Mutating a helical minibinder against a hemerythrin-like protein

The target is a hemerythrin-like domain-containing protein from Rhodospirillales, or possibly one domain of it: MTGTIIWRDDMSVGNSDLDHQHRRLIDTANMVRGLSGDEDAEIIQAALDEVVEYILHHLDFEEDLLAKNSYKGLIEHKKKHEFFRECVQTIYANKSIATSKMLSDTMDRLIDHIMNDDKEYICCL

The starting design is a minibinder of 64 residues: MSLKEIFSELVDILIELLEKASNNKEAKRKVIRLLKRLMYKVGDPDFNEKVYDRIEKVVEEIQQ

Modelled complex:
Amino acid sequence: MTGTIIWRDDMSVGNSDLDHQHRRLIDTANMVRGLSGDEDAEIIQAALDEVVEYILHHLDFEEDLLAKNSYKGLIEHKKKHEFFRECVQTIYANKSIATSKMLSDTMDRLIDHIMNDDKEYICCL
Amino acid sequence: MSLKEIFSELVDILIELLEKASNNKEAKRKVIRLLKRLMYKVGDPDFNEKVYDRIEKVVEEIQQ
Repeated sequence: MTGTIIWRDDMSVGNSDLDHQHRRLIDTANMVRGLSGDEDAEIIQAALDEVVEYILHHLDFEEDLLAKNSYKGLIEHKKKHEFFRECVQTIYANKSIATSKMLSDTMDRLIDHIMNDDKEYICCL
Repeated sequence: MSLKEIFSELVDILIELLEKASNNKEAKRKVIRLLKRLMYKVGDPDFNEKVYDRIEKVVEEIQQ
């Protein structure tokens, strides 16, 4: 997938904290897409450190919020998050060989999840 | 998206990591263990067999 991802109002899940975090994930995905394979390894690894930490934080925050609101789909939603969590943690454990493309692709798939799955919980927020 | 659809999108990323691991057999073992665990959670035998076929080919090439 290419091109800058632009926030649209139909991406909102109706919660300002989650919308803010989703916007930050989109901004981060756009920033990572701007990295070429030519950057210094230290720049790529620093980007990995920040991005992976934020992804894991966001997934935890969202799950906690959905639990507090008794979202019926929480178990299935957590299973989806576990796939992303495991993927990013494995890339991070191998960050010396990780590429900006791997991180960008992971971000793209997470944004697809946001666009397709996170709207299912709007009614509970 | 179903777990199968999410995993399908992530498989290419994880296989690329597996290929980049080169001579690091421990890193390859960790990635393969993760892939197998995720296949178990998906629980679709026909889909998982296709993913397994991709993993085995890469593992065999690496052992050569």

All structures and binding outcomes described here come from a structure prediction model, not from measurement.

The site is mostly helical. Target residues F83, F84 and C87 form a nonpolar patch that continues past T90 to I91, I97 and M102. Charged target residues border it, including K79, K80, E86, D105, R109, D112 and D117. The binder lays its first helix along this surface, while its second helix meets F83, E86 and T90. Every mutation is in the binder, and each step is made from and compared with the parent, the best design so far.

1. The first step is E9->P/E16->V/L38->M. In helix 1, E9 forms a salt bridge with target R109 and E16 lies against target M102; in helix 2, L38 touches target F83. Predicted affinity decreases sharply, and the starting design remains the parent. The variant cannot be placed reliably, so its contacts are unknown. Proline lacks the amide hydrogen that a helix uses for hydrogen bonding and is a likely cause, although its effect is not isolated.

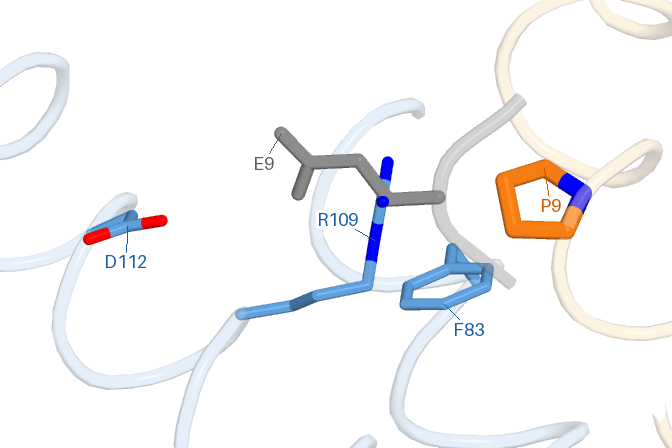
E9->P beside target F83, R109 and D112, with the old side chain in gray, the new one in orange and target residues in blue. The close-ups each come from a single predicted structure, whose polar contacts are dashed; some don't hold up in repeat predictions, and the text doesn't count them.

2. L10->N/L14->W/K41->H alters the middle of the interface. L10 sits among target F83, F84, C87 and R109, while L14 meets target C87 and K41 meets target F83. The combination is predicted to be severely damaging, with no dependable bound structure. Asparagine may be too polar for this patch, or tryptophan too bulky.

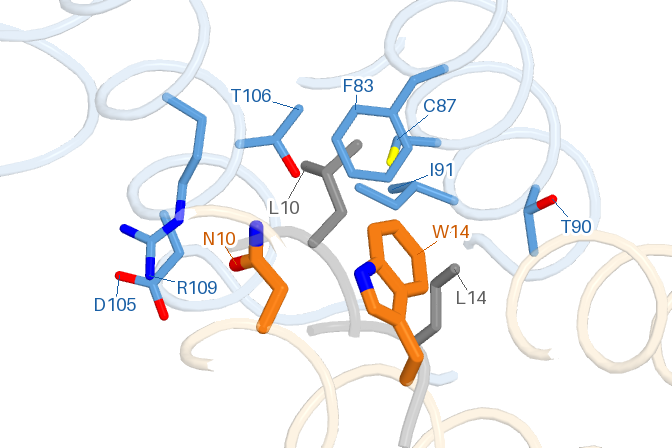
L10->N and L14->W among target F83, C87, T90, T106 and R109.

3. In L3->V/I6->A/E9->M, all the mutations fall early in helix 1. L3 touches target K79, K80 and F83, I6 touches target K80, F83 and F84, and E9 pairs with target R109. A large decrease in predicted affinity follows, and the binder's position becomes uncertain. Reduced nonpolar contact and the loss of a charge pair could both contribute.

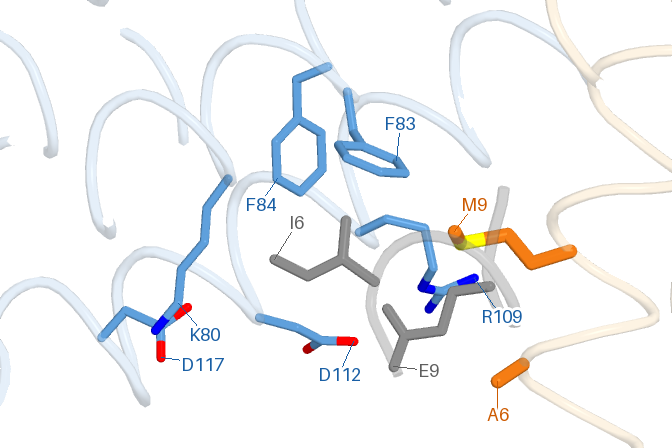
E9->M and I6->A, superimposed on the parent's pose, near target K80, F83, F84 and R109.

4. The next step is I13->R/L17->F/K41->R. I13 rests on target M102, D105 and T106; L17 nestles among target T90, I91, N94, I97 and M102; K41 adjoins target F83. This set is predicted to be highly damaging and gives no trustworthy complex. A long charged side chain and a rigid ring may fit poorly where aliphatic residues sat, but neither can be singled out.

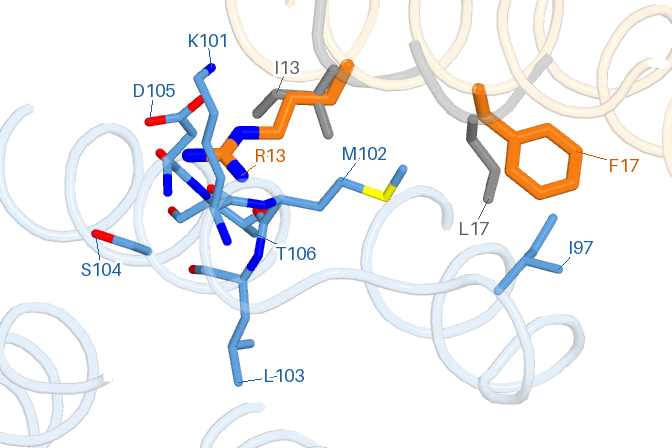
I13->R and L17->F, overlaid on the parent's pose, with target I97, M102, D105 and T106.

5. L17->T changes only the leucine that reaches toward target I91, I97 and M102. Predicted affinity decreases steeply, and no clear binding mode emerges. Threonine is shorter, more polar and less suited to a helix, so it probably leaves this nonpolar hollow poorly filled.

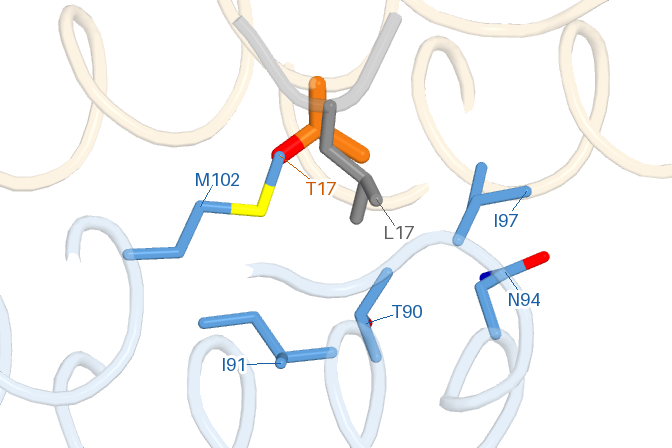
L17->T, placed on the parent's pose, among target T90, I91, N94, I97 and M102.

6. L3->G removes the side chain lying against target K79, K80 and F83. The mutation is predicted to be very damaging, leaving the complex poorly defined. Leucine can cover both an aromatic ring and the hydrocarbon stems of lysines. Glycine offers no such surface and may also fray the start of helix 1.

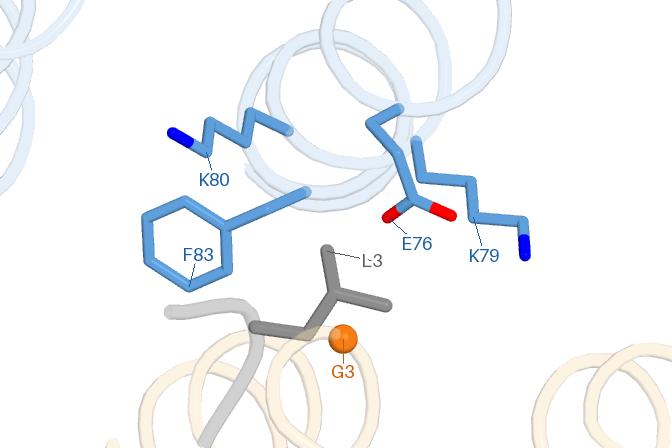
L3->G next to target E76, K79, K80 and F83.

7. K20->W lies toward the other end of helix 1, where lysine runs along target I97, T99 and M102. Here predicted affinity decreases, and the new contacts cannot be assigned with confidence. A flexible lysine may follow this edge of the site more easily than a broad indole ring.

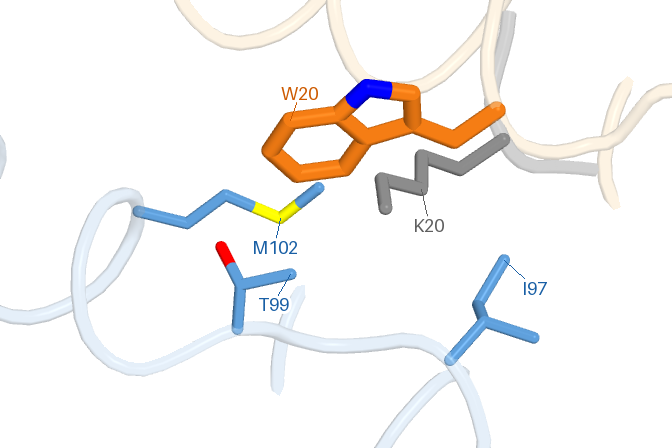
K20->W, superimposed on the parent's pose, beside target I97, T99 and M102.

8. L38->V/K41->R replaces two helix 2 residues that both touch target F83. Although chemically conservative, the pair is predicted to be strongly damaging, and the binder has no settled placement. Valine may fall short of the ring, or arginine may sit badly beside it; the step does not distinguish these possibilities.

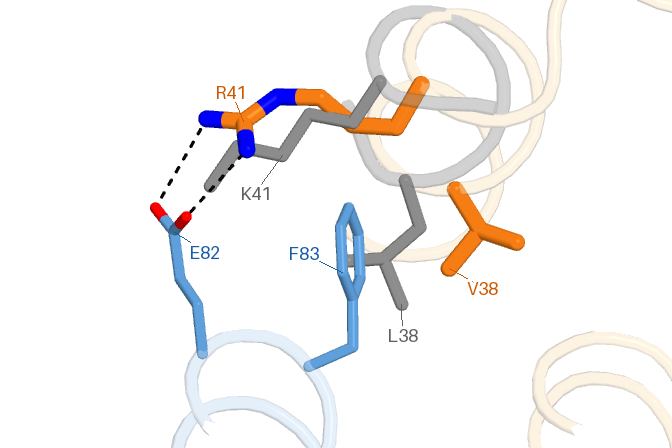
K41->R and L38->V near target E82 and F83.

9. L38->P acts on the same leucine beside target F83, this time alone. Predicted affinity decreases, with no reliable structure to inspect. Proline probably distorts helix 2 as well as giving up leucine's reach toward the ring.

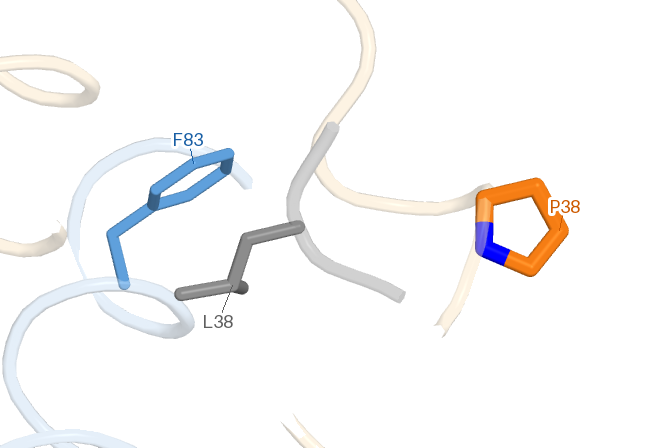
L38->P, overlaid on the parent's pose, with target F83.

10. L3->S/L17->P/R37->E spans both helices. L3 contacts target K79, K80 and F83, L17 occupies the hollow by target I91, and R37 forms a salt bridge with target E86. The variant is predicted to be severely damaging, and its docking is uncertain. This agrees with steps 5 and 6, where replacing either leucine alone is costly. The new glutamate may also repel target E86.

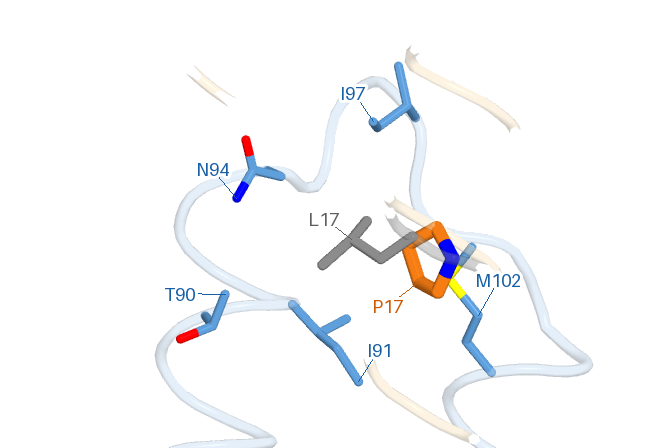
L17->P, placed on the parent's pose, among target T90, I91, N94, I97 and M102.

11. F7->Y adds a hydroxyl to the helix 1 ring that touches target F83. Predicted affinity decreases greatly. No credible arrangement is available to show why, but the hydroxyl may be crowded or buried without a hydrogen-bonding partner.

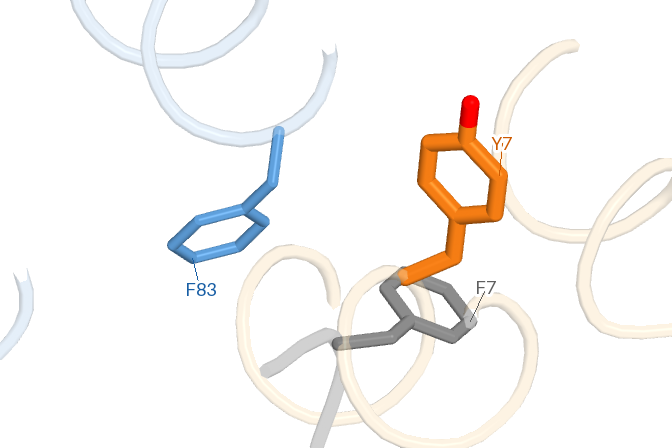
F7->Y beside target F83.

12. L34->A shortens a helix 2 side chain resting on target E86 and T90. The mutation is predicted to be highly advantageous, and the variant becomes the parent. A34 keeps both neighbors, while binder L14 and V31 gain contact with target T90. Alanine favors a helix, and its small size probably lets the surrounding residues settle closer to the target.

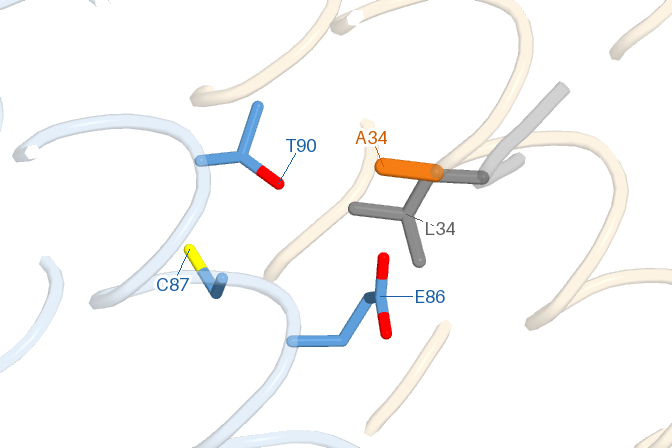
L34->A facing target E86, C87 and T90.

13. I6->V/I13->G/L17->E runs along helix 1. I6 meets target K80, F83 and F84, I13 meets target M102, D105 and T106, and L17 lies by target I91 and I97. Predicted affinity decreases sharply, so the parent from step 12 is kept. The bound geometry is unresolved, but a flexible glycine in mid-helix and a charge in a nonpolar hollow are both plausible causes.

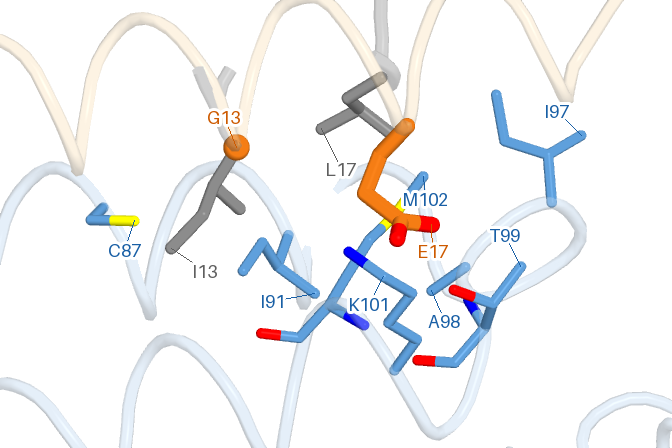
L17->E and I13->G, superimposed on the parent's pose, near target C87, I91, I97 and M102.

14. L14->G takes away a helix 1 side chain that now touches target C87 and T90. The change is predicted to be damaging. The binder is modelled in a different position, with G14 only grazing target E50. Leucine therefore seems to help hold the original arrangement, through its packing, its support of the helix, or both.

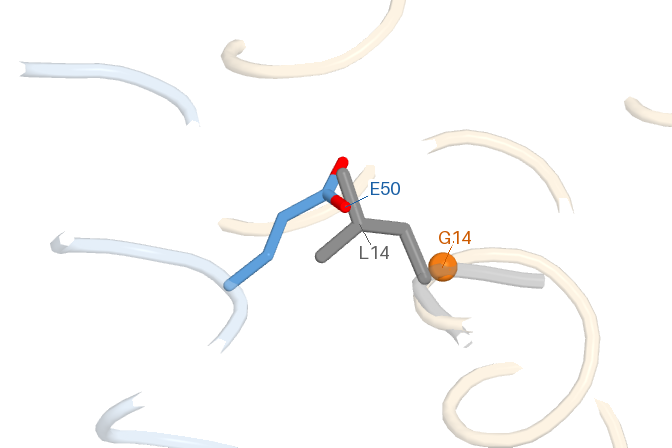
L14->G near target E50, with the parent binder overlaid on the new pose.

15. M1->R/K41->L changes the N-terminal loop and helix 2. M1 makes backbone hydrogen bonds to target K80 and D117 and touches target H113, while K41 lies against target F83. Predicted affinity increases, and both mutations pass into the parent. R1 keeps the hydrogen bonds and contacts target N116 in place of H113. L41 retains target F83 and adds target K79. Leucine may cover the ring better, and arginine may suit the acidic surroundings, but their shares cannot be separated.

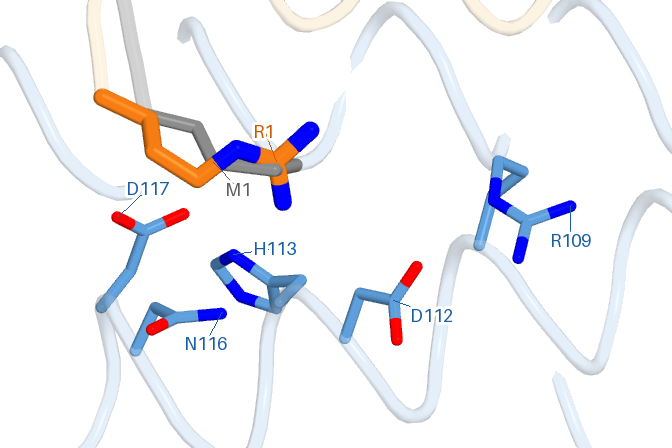
M1->R among target R109, D112, H113, N116 and D117.

16. In R1->Q/F7->V/A27->F, the arginine being replaced has backbone hydrogen bonds to target K80 and D117. F7 touches target F83, and A27 in helix 2 only brushes target N94. Together the mutations are predicted to be very damaging, and no convincing complex results. Valine may lose the aromatic packing at position 7, while phenylalanine may crowd position 27.

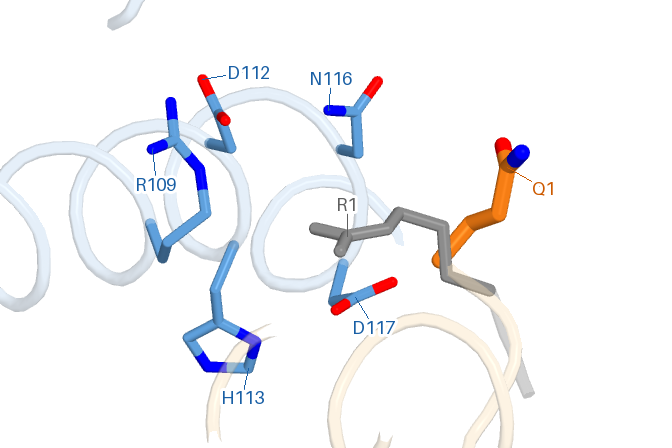
R1->Q, placed on the parent's pose, with target D112, H113, N116 and D117.

17. F7->L/E9->I/E16->K replaces helix 1 residues that lie against target F83, R109 and M102, respectively. E9 is also close to the like charge of target D112. There is a large decrease in predicted affinity, and the new contacts are indeterminate. Any relief of repulsion seems to be outweighed. Loss of the F7 ring would fit the sensitivity seen in step 11, though either glutamate could also matter.

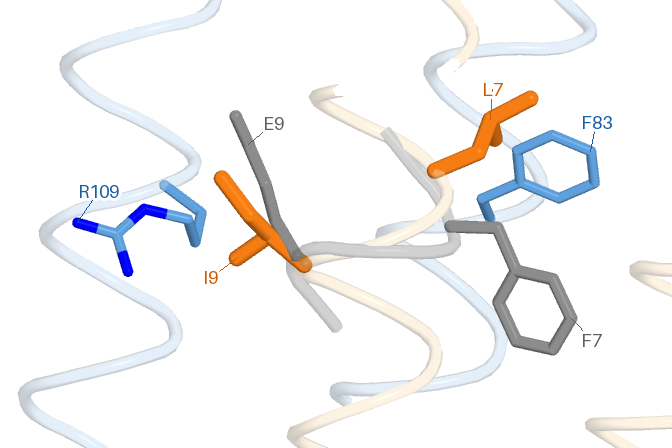
E9->I and F7->L beside target F83 and R109.

18. I6->Q/V31->I/L38->I involves both helices. I6 touches target K80, F83 and F84, V31 touches target T90, and L38 touches target F83 and E86. The set is predicted to be advantageous and is carried forward. Q6 trades the old packing for a hydrogen bond to target D117, while binder F7 gains target K80 and F84. I31 extends to target N94, and I38 keeps leucine's partners. Binder R1 exchanges its backbone hydrogen bonds for a salt bridge with target D112, and binder E9 is no longer close to that aspartate. Better polar pairing and fuller packing may both help, but no single mutation can be credited.

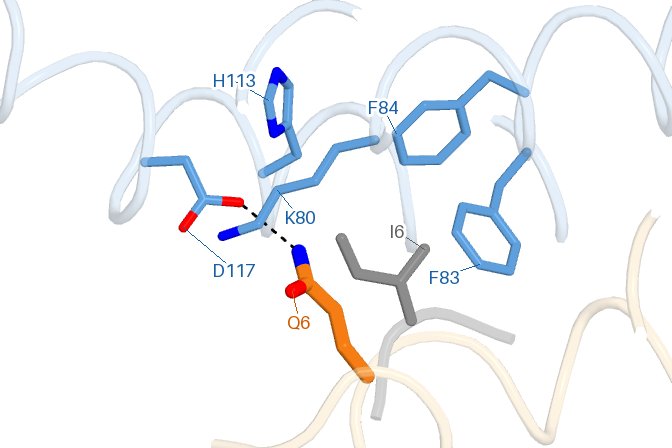
I6->Q among target K80, F83, F84, H113 and D117.

The best design is the product of step 18 and carries M1->R/I6->Q/V31->I/L34->A/L38->I/K41->L. Its predicted affinity is far higher than that of the starting design, and its interface is modelled with confidence.

Its sequence is: RSLKEQFSELVDILIELLEKASNNKEAKRKIIRALKRIMYLVGDPDFNEKVYDRIEKVVEEIQQ

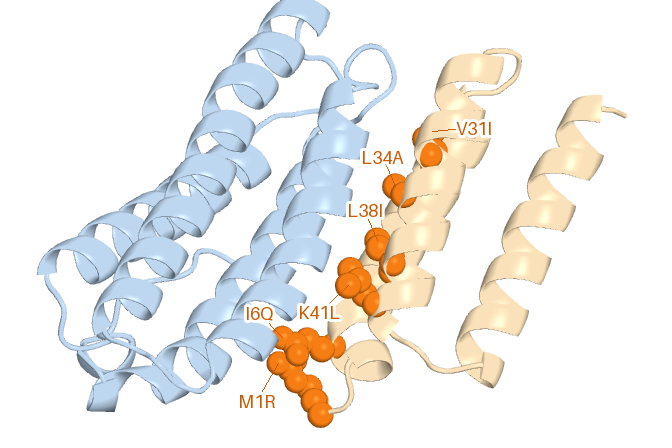
The whole final complex, with the target in pale blue, the binder in pale orange and the side chains that differ from the start as orange spheres.

Against this target, the predictions favor a nonpolar stripe along binder helix 1. Single mutations support leucine at position 3 and phenylalanine at 7 around target F83, leucine at 14 over target C87 and T90, and leucine at 17 in the hollow by target I91, I97 and M102. Lysine is preferred to tryptophan at 20. Binder L10 and I13 complete the stripe, although they are mutated only in combinations.

On helix 2, the clearest preference is for a small residue, alanine, at 34 opposite target T90. Aliphatic side chains at 31, 38 and 41 also belong to the favored design. At the charged rim, binder R1, Q6 and E9 pair with target D112, D117 and R109, respectively. The evidence for these aliphatic and rim positions comes mostly from grouped mutations and is less certain.

The predictions argue against proline or glycine in the contacting helices, short or polar replacements for the helix 1 leucines, and even an added hydroxyl at position 7. They favor a binder that keeps the nonpolar patch covered, leaves room beside target T90 and offers complementary polar groups at the edge.